The target was mitochondrial inner membrane protease subunit 2 from commelinids.

Target sequence: MRTGNSLWLLTKKALTGALIGVTISDRYVTLSPVRGSSMHPTFTGSSTSFPGSLKGDVVLVERFCLQKYKFSHGDVIIFRSPTNQKQMFVKRLIALPGDWIQVPESSEILQIQEGHCWVEGDNPASSLDSRSFGPIPLGLVQGRVTHVIWPPQRIGQVERKMPTGRISPY

Starting binder sequence: GIRIFMSQVSEGIYNATVLNDDGGYYNANIKDGIFRLYSRDGEEILYETDVDASSVSDALDQLVERLSDDYELVSRDENSITLRPK

Computed backbone of the complex, before any changes:
């Protein structure tokens, strides 16, 4: 009886702390399902837009980056589509303000203007990204992806990586 | 002060980033002739006004006019403006 009460009280405190943590963390950390194949093989995306689907990867998104907007090259970010702001995209941040990037299929080099960034999906064959719509405003960014947390066989940290030759060294 | 950086998506559709004094980058756009500034989470409209622009330059000019009661222009680039409270 006493041991059971102590375990139950400890369990209640842990559950209360988790609920408070979840409530506070919604401002700082959230979960997002991945849709589409634009980030293959980094993520496996669901083919459906049905909410609550777990057939694709579910990722952990941190929102601390929105306080000072200190991103690193190769970060994976979630942002609102520049053409349909109800739609969310997951892409890799390739270039930051002041960087020079070579526009695909062109000899032109573009400097990323302040307040913008250049994003690309890891799977160019199926990615609608800055190669099509140009740099995106940083105000569209909703968070940075840090981990895959579902399914269990894919749990892990998302690596920061850069394709070679995408950023001029200027 | 506030800084507004704008780019054109397509005819009549513009995206913008607004950098506020608190250091936050805010999303804004122009669609259907209306400029809308969103909260950081994108769930609320913080400000909206009519901006029926034909170009990025035209849009920024109209925004300076719309905000002139409360803000004065500090600097202007091709794709950005910097404003200061009066």
């Amino acid at each position: 009886m006493r041991t059971g009460n102590s375990l139950w009280l400890l369990t209640k405190k842990a559950l209360t702390g988790a609920l408070i943590g979840v409530t506070i963390s919604d401002r700082y950390v959230t979960l997002s399902p991945v849709r589409g194949s634009s980030m293959h093989p980094t993520f496996t995306g669901s083919s459906t837009s049905f909410p609550g689907s777990l057939k694709g990867d579910v990722v952990l998104v941190e929102r601390f980056c929105l306080q000072k907007y200190k991103f690193s090259h190769g970060d994976v970010i979630i942002f609102r589509s520049p053409t349909n702001q109800k739609q969310m995209f997951v892409k890799r941040l390739i270039a930051l303000p002041g960087d020079w990037i070579q526009v695909p299929e062109s000899s032109e080099i573009l400097q990323i203007q302040e307040g913008h960034c250049w994003v690309e999906g890891d799977n160019p064959a199926s990615s609608l990204d800055s190669r099509s719509f140009g740099p995106i405003p940083l105000g569209l960014v909703q968070g940075r992806v840090t981990h895959v947390i579902w399914p269990p066989q894919r749990i892990g940290q998302v690596e920061r990586k850069m394709p070679t030759g995408r950023i001029s060294p200027y | 002060g506030i800084r507004i950086f704008m780019s054109q998506v397509s005819e009549g559709i513009y995206n913008a980033t607004v950098l506020n004094d608190d250091g936050g980058y805010y999303n804004a756009n122009i669609k259907d002739g209306i400029f809308r500034l969103y909260s950081r989470d994108g769930e609320e409209i913080l400000y909206e006004t009519d901006v029926d622009a034909s170009s990025v330059s035209d849009a920024l000019d109209q925004l300076v006019e719309r905000l002139s009661d409360d803000y004065e222009l500090v600097s202007r680039d091709e794709n950005s403006i910097t404003l200061r409270p009066k």

All structures and binding outcomes described here were computed, and none was confirmed by experiment.

## Round 1: p.Asn27Leu/p.Asn29Gln

With p.Asn27Leu/p.Asn29Gln in strand 3 of the binder, predicted binding was weaker than for the starting design. One small amide side chain became hydrophobic and the other grew longer. Neither design could be placed reliably on the target, so contacts offered no explanation. The starting design remained the current lead.

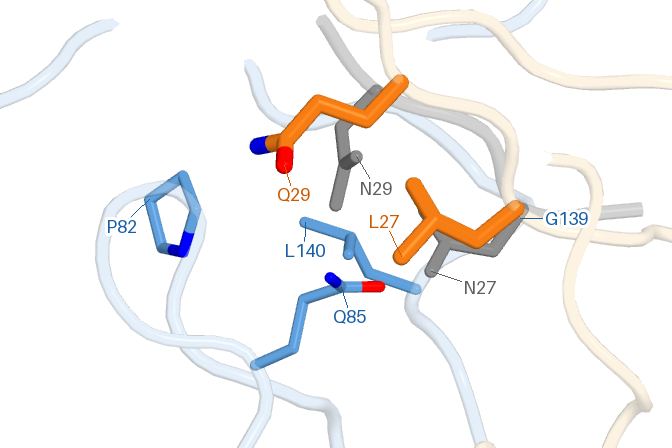
The p.Asn27Leu/p.Asn29Gln sites, with old side chains in gray, new ones in orange, and target Pro82, Gln85, Gly139 and Leu140 in blue. Only one of the repeated predictions is pictured each time, with dashes for its possible hydrogen bonds; some don't hold up in repeat predictions, and the text doesn't count them.

## Round 2: p.Phe5Asn

The strand 1 replacement p.Phe5Asn left predicted binding essentially unchanged and was not kept. It exchanged an aromatic ring for a small polar group, but with the binder's placement uncertain before and after, the result said little about what this position needed.

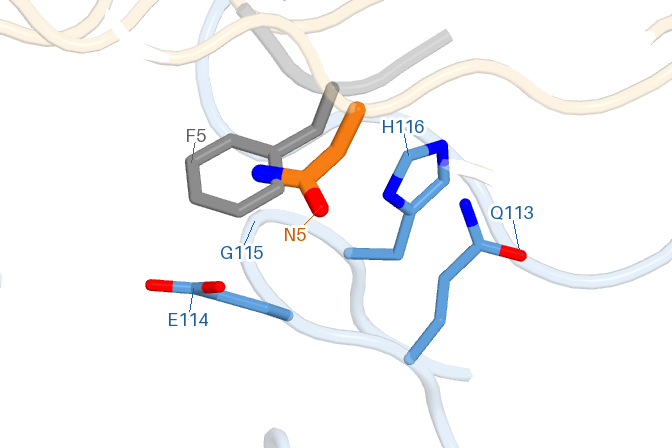
Binder p.Phe5Asn beside target Gln113, Glu114, Gly115 and His116.

## Round 3: p.Phe5Met/p.Tyr25Glu

The p.Phe5Met/p.Tyr25Glu variant was predicted to bind more weakly than the current lead and was dropped. It removed aromatic rings from strands 1 and 3 and added a negative charge. No dependable binding mode emerged, and the effects of the two replacements could not be separated.

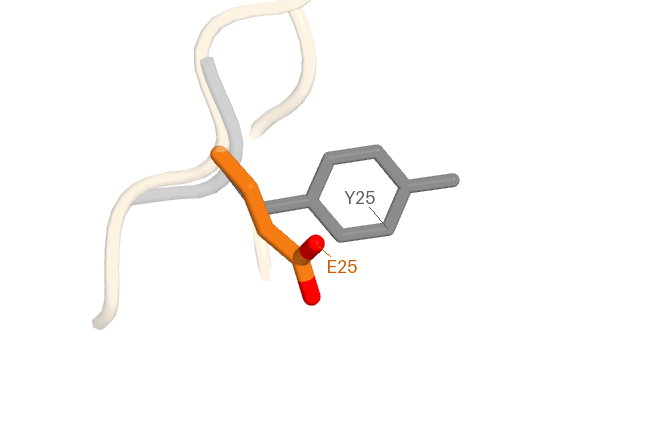
Binder p.Tyr25Glu, with the old binder overlaid on the new pose and no target residue near enough to draw.

## Round 4: p.Thr17Ile

Predicted binding was reduced by p.Thr17Ile in strand 2. Isoleucine preserved the branched shape of threonine, which generally suits a strand, but lacked its hydroxyl. The modelled complexes were too uncertain to tie the loss to a contact, and the current lead kept threonine.

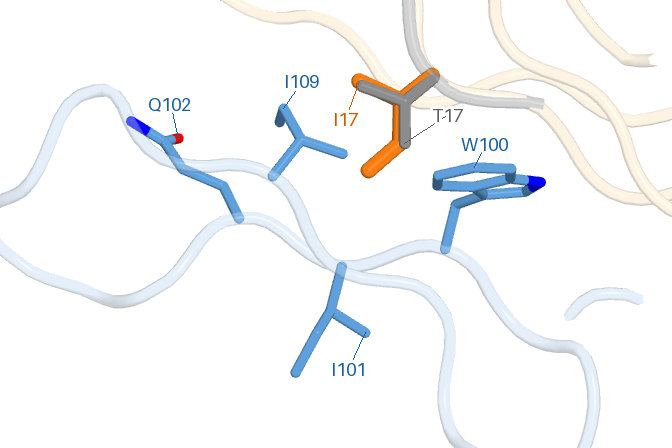
Binder p.Thr17Ile near target Trp100, Ile101, Gln102 and Ile109, with the old binder overlaid on the new pose.

## Round 5: p.Gly42Gln/p.Glu43Asp

The loop replacements p.Gly42Gln/p.Glu43Asp were expected to reduce affinity and were not carried forward. They gave a flexible glycine position a side chain and shortened the neighboring acid. This may have altered the loop's shape or reach, although no trustworthy interface was available to support that inference.

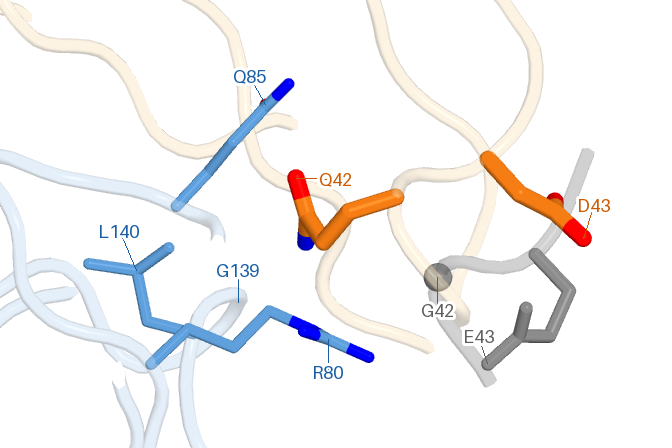
Binder p.Gly42Gln/p.Glu43Asp with target Arg80, Gln85, Gly139 and Leu140.

## Round 6: p.Arg40Gly

In the same loop, p.Arg40Gly gave weaker predicted binding, and the current lead stood. The replacement removed a long, positively charged side chain able to donate hydrogen bonds. Its partners, if any, could not be identified because the binder's position remained unresolved.

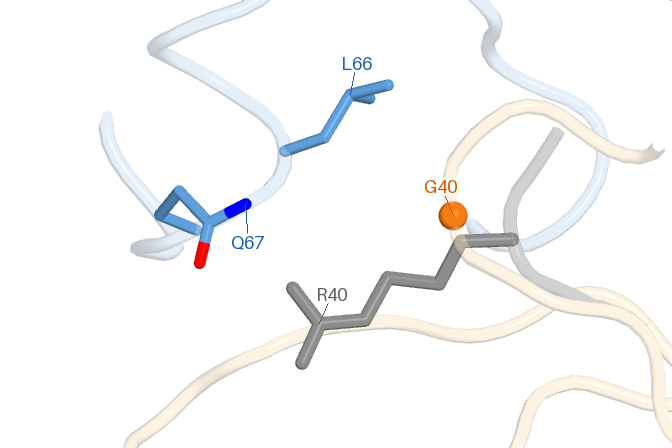
Binder p.Arg40Gly near target Leu66 and Gln67.

## Round 7: p.Arg3Tyr/p.Ala16Ile

Combining p.Arg3Tyr/p.Ala16Ile reduced predicted binding. Strand 1 traded a positive charge for an aromatic ring, while strand 2 gained hydrophobic bulk. Without a credible arrangement of the two proteins, the cause was unclear, and neither replacement was retained.

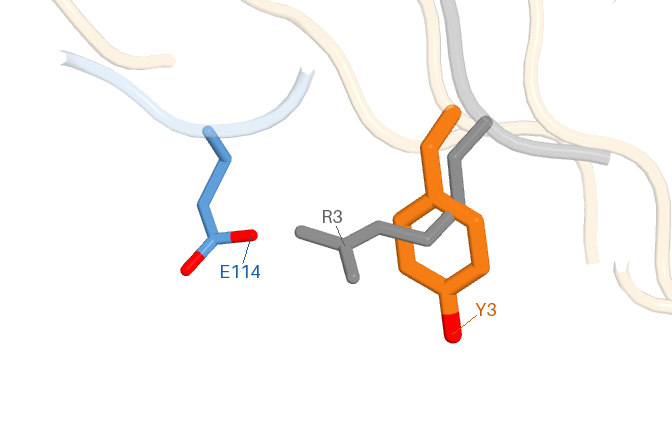
Binder p.Arg3Tyr beside target Glu114.

## Round 8: p.Thr17Ser/p.Gly24Glu

With p.Thr17Ser/p.Gly24Glu, predicted binding was far stronger, and the variant became the current lead. Where its predecessor had no settled placement, it formed a defined interface. Binder Ser17, in strand 2, hydrogen-bonded to the backbone of target Gly115, Leu138 and Gly139 and rested against Gly115 and Pro137. Binder Glu24, in strand 3, only grazed target Tyr69.

Serine retains the hydroxyl of threonine without its methyl group, which plausibly allowed a close approach to the target backbone. The bulkier, nonpolar isoleucine of round 4 could not have supplied such side-chain bonds. The contacts thus pointed to position 17, but neither replacement was tested alone.

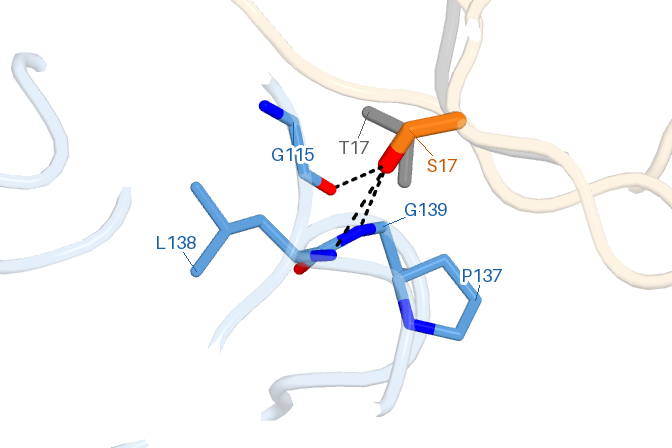
Binder p.Thr17Ser with target Gly115, Pro137, Leu138 and Gly139.

## Round 9: p.Tyr25Met/p.Asn79Gln

The p.Tyr25Met/p.Asn79Gln variant was predicted to bind much more weakly and was discarded. Binder Tyr25, in strand 3, had lain against target Tyr69, Gly115 and Leu138. Methionine kept the backbone hydrogen bond to Tyr69 and the packing with Tyr69 and Leu138, but lost Gly115. In a binder loop, Gln79 made fuller contact with target Gln113 than asparagine had. Loss of the broad tyrosine ring seemed the likelier cause, though the pairing left this unproven.

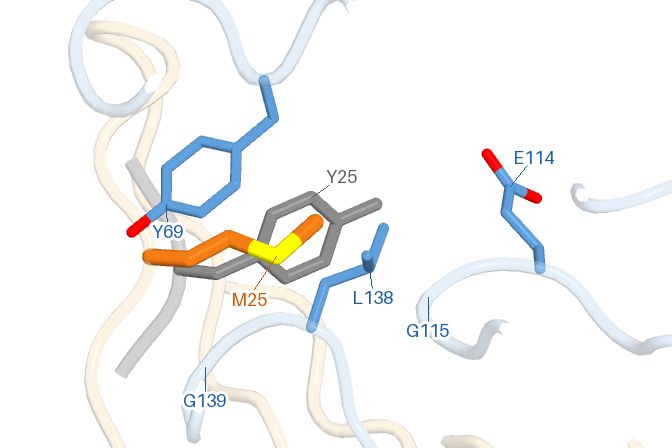
Binder p.Tyr25Met among target Tyr69, Glu114, Gly115, Leu138 and Gly139.

## Round 10: p.Phe5Leu/p.Tyr26Val

Predicted binding was sharply reduced by p.Phe5Leu/p.Tyr26Val, so the current lead was retained. Binder Phe5 had covered target Glu114 and Gly115, whereas leucine reached only Glu114. Binder position 26, in strand 3, stayed in marginal contact with target Gly139.

Elsewhere, binder Arg40 exchanged its hydrogen bond to the backbone of target Leu66 for one to that of Val141, and now packed against Leu66. Binder Asn15 gained a bond to the backbone of target Pro82. These additions evidently did not compensate, perhaps because aromatic cover of target Gly115 had again been lost, although valine may also have contributed.

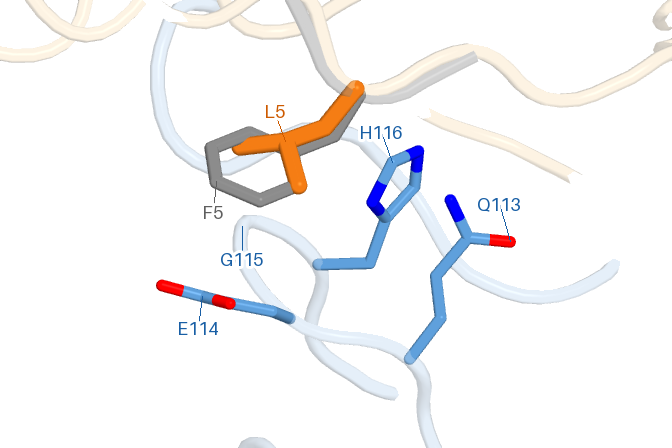
Binder p.Phe5Leu beside target Gln113, Glu114, Gly115 and His116.

## Round 11: p.Tyr26Gln

After p.Tyr26Gln, predicted binding was about the same, and the replacement was not adopted. Glutamine, like tyrosine, merely brushed target Gly139. An aromatic ring therefore appeared dispensable at binder position 26. This made Leu5 the stronger suspect in round 10, without showing that valine was as well tolerated as glutamine.

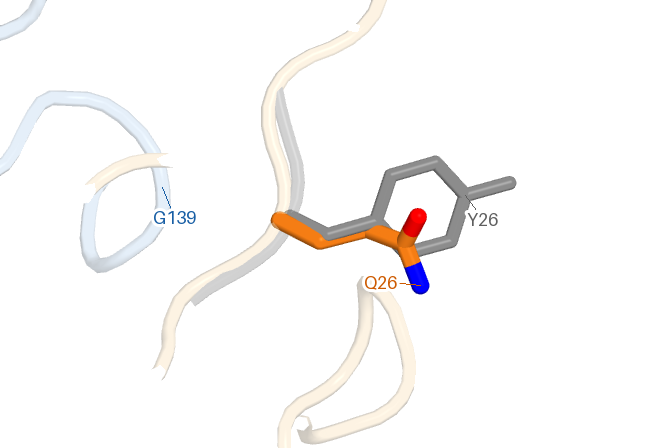
Binder p.Tyr26Gln near target Gly139.

## Round 12: p.Asn79Lys

The single loop replacement p.Asn79Lys was expected to enhance affinity and entered the current lead. Asparagine had scarcely reached target Gln113, whereas lysine lay against it, probably aided by its longer aliphatic chain. Glutamine had made similar contact in round 9, where the accompanying loss of binder Tyr25 may have masked any benefit. A contribution from the positive charge of lysine was also possible.

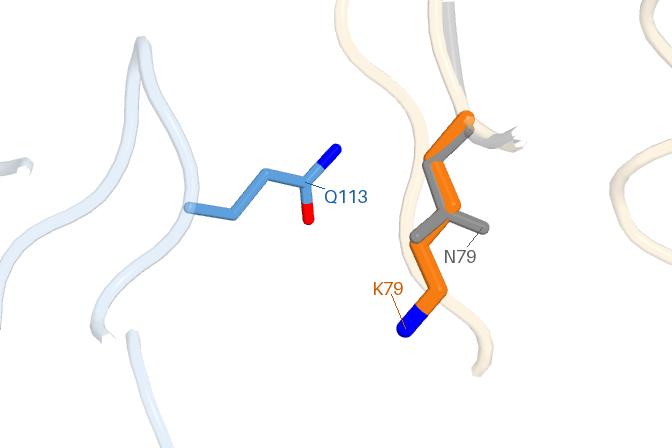
Binder p.Asn79Lys beside target Gln113.

## Round 13: p.Tyr26Gln/p.Asp41Gln

Predicted binding was weaker with p.Tyr26Gln/p.Asp41Gln, and the pair was set aside. The contacts did not account for this: binder position 26 still skimmed target Gly139, and loop position 41 kept its backbone hydrogen bond to target Arg80. Because p.Tyr26Gln alone had been neutral in the previous lead, p.Asp41Gln was the more likely cause. Aspartate may have stabilized the loop or supplied favorable charge near the target arginine.

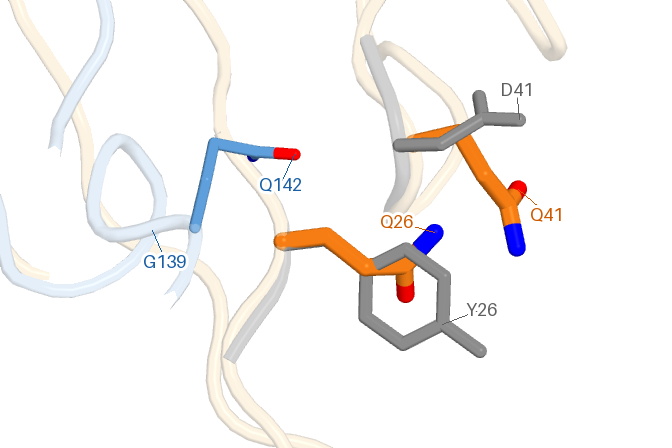
Binder p.Tyr26Gln/p.Asp41Gln with target Gly139 and Gln142.

## Round 14: p.Asp41Lys/p.Gly42Trp

The adjacent replacements p.Asp41Lys/p.Gly42Trp were expected to reduce affinity greatly and were rejected. Binder Lys41 lost the backbone hydrogen bond to target Arg80 and found no lasting partner. Binder Trp42 pressed against Arg80, where glycine had only lightly met target Arg80 and Gln85.

The flanking binder residues also lost interactions: the backbone bond from Arg40 to target Gln142, and the salt bridge from Glu43 to target Arg80. Charge reversal near an arginine, the bulk of tryptophan, or both probably displaced the loop.

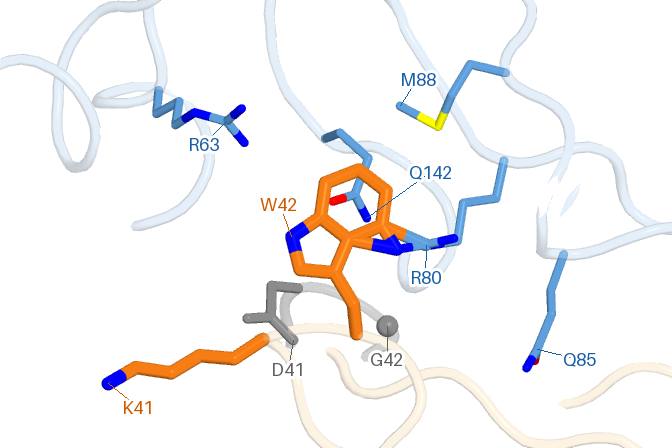
Binder p.Asp41Lys/p.Gly42Trp with target Arg63, Arg80, Gln85, Met88 and Gln142.

## Round 15: p.Ser7Asp/p.Asn27Tyr

The p.Ser7Asp/p.Asn27Tyr variant was predicted to bind more tightly and became the current lead. In strand 3, binder Asn27 had hydrogen-bonded to target Gln85 and contacted Gly139 and Leu140. Tyrosine gave up that bond but spread across target Gln85, Pro137, Gly139 and Leu140.

In strand 1, binder Ser7 had both packed against and hydrogen-bonded to target His116, whereas aspartate made only glancing contact with Gln113 and His116. Broader ring packing on a largely nonpolar patch offered the simplest explanation for the gain, but no variant isolated it.

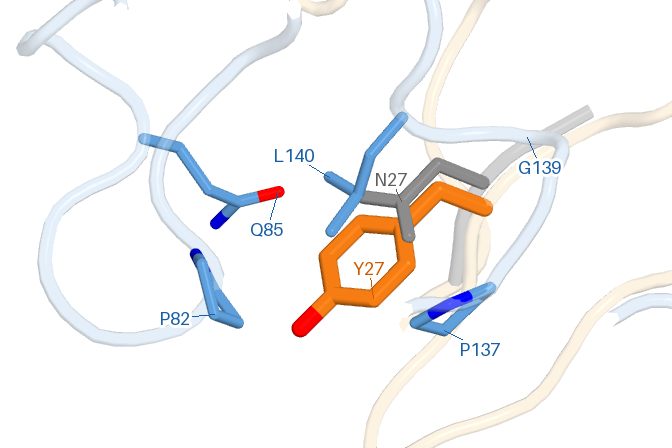
Binder p.Asn27Tyr with target Pro82, Gln85, Pro137, Gly139 and Leu140.

## Round 16: p.Gly23Gln/p.Gly42Tyr

Introducing p.Gly23Gln/p.Gly42Tyr weakened predicted binding, leaving the current lead in place. Binder position 23, in strand 3, remained at the fringe of target Gln67 and Tyr69. Binder Gly42 had hardly contacted target Arg80, while tyrosine packed against Arg80, Gln85 and Leu140 and hydrogen-bonded to the Gly139 backbone. Binder Tyr27 also gained a bond to target Gln85.

However, binder Tyr38 lost its packing with Gln85, and binder Arg40 and Asp41 lost their backbone bonds to target Gln142 and Arg80, respectively. As in round 14, a large ring at position 42 may have gained contacts at its neighbors' expense, although it was never tested alone.

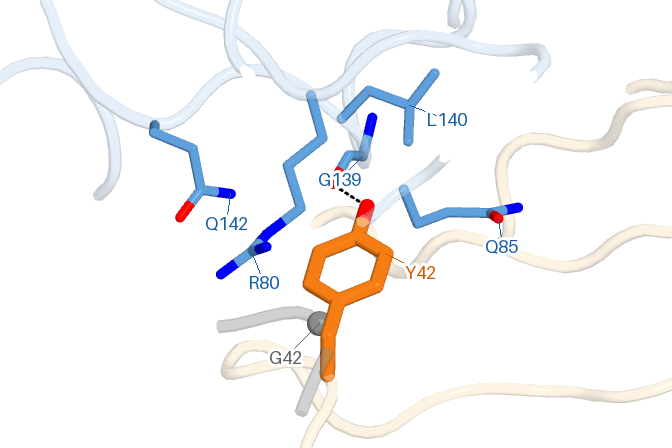
Binder p.Gly42Tyr among target Arg80, Gln85, Gly139, Leu140 and Gln142.

## Round 17: p.Asp22His/p.Arg40Ile

The loop replacements p.Asp22His/p.Arg40Ile reduced predicted binding and were not kept. Binder Asp22 had made faint contact with target Gln67 and Lys68, and histidine did so with Gln67 only. Binder Ile40 preserved the backbone bond to target Gln142 but lost the hydrogen bonds that arginine had made to target Tyr69 and the Leu66 backbone. The inability of a short, nonpolar side chain to form these bonds probably mattered, though an effect of His22 was not excluded.

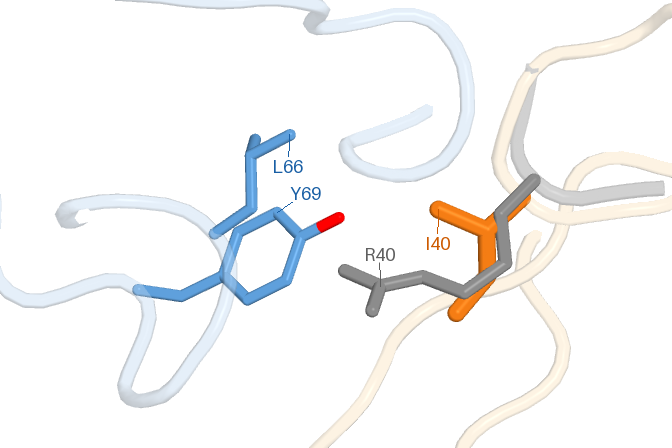
Binder p.Arg40Ile near target Leu66 and Tyr69.

## Final design and interface requirements

The best design was the lead from round 15, which carried p.Ser7Asp/p.Thr17Ser/p.Gly24Glu/p.Asn27Tyr/p.Asn79Lys. Its predicted binding was far stronger than that of the starting design, and its interface was modelled with confidence.

Final binder sequence: GIRIFMDQVSEGIYNASVLNDDGEYYYANIKDGIFRLYSRDGEEILYETDVDASSVSDALDQLVERLSDDYELVSRDEKSITLRPK

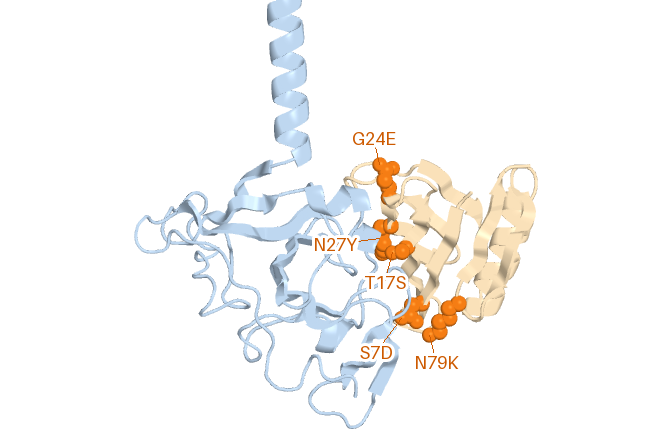
The final complex, with the target in pale blue, the binder in pale orange and side chains differing from the start as orange spheres.

The predictions favored a binder sheet that fitted closely against target Gly115 and the stretch from Pro137 to Leu140. A small hydroxyl side chain at binder position 17 suited the target backbone there. Aromatic residues were favored around it: Phe5 against target Glu114, Tyr25 across target Tyr69, Gly115 and Leu138, and Tyr27 over target Gln85, Pro137, Gly139 and Leu140. These preferences were inferred mostly from paired replacements. Binder Asn15 and Tyr38, which were never varied, added packing with target Pro137 and Gln85, respectively.

Around this core, the predictions favored long or charged side chains with specific partners. Binder Arg3 formed a salt bridge with target Glu114. Binder Lys79 packed against target Gln113 and, like binder Met6, made a backbone hydrogen bond to it in the final model. The preferred binder loop had Arg40 bonding to target Leu66, Tyr69 and Gln142, Asp41 and Glu43 engaging target Arg80, and a compact Gly42 between them.

The predictions disfavored isoleucine at binder position 17 and the loss of Arg40, along with variants that removed the ring at position 5 or 25 from the established interface, replaced the acid at 41, or placed a large ring at 42. Peripheral position 26 tolerated glutamine. Overall, added contacts tended to improve predicted binding only when the aromatic packing and the loop's hydrogen bonds were preserved.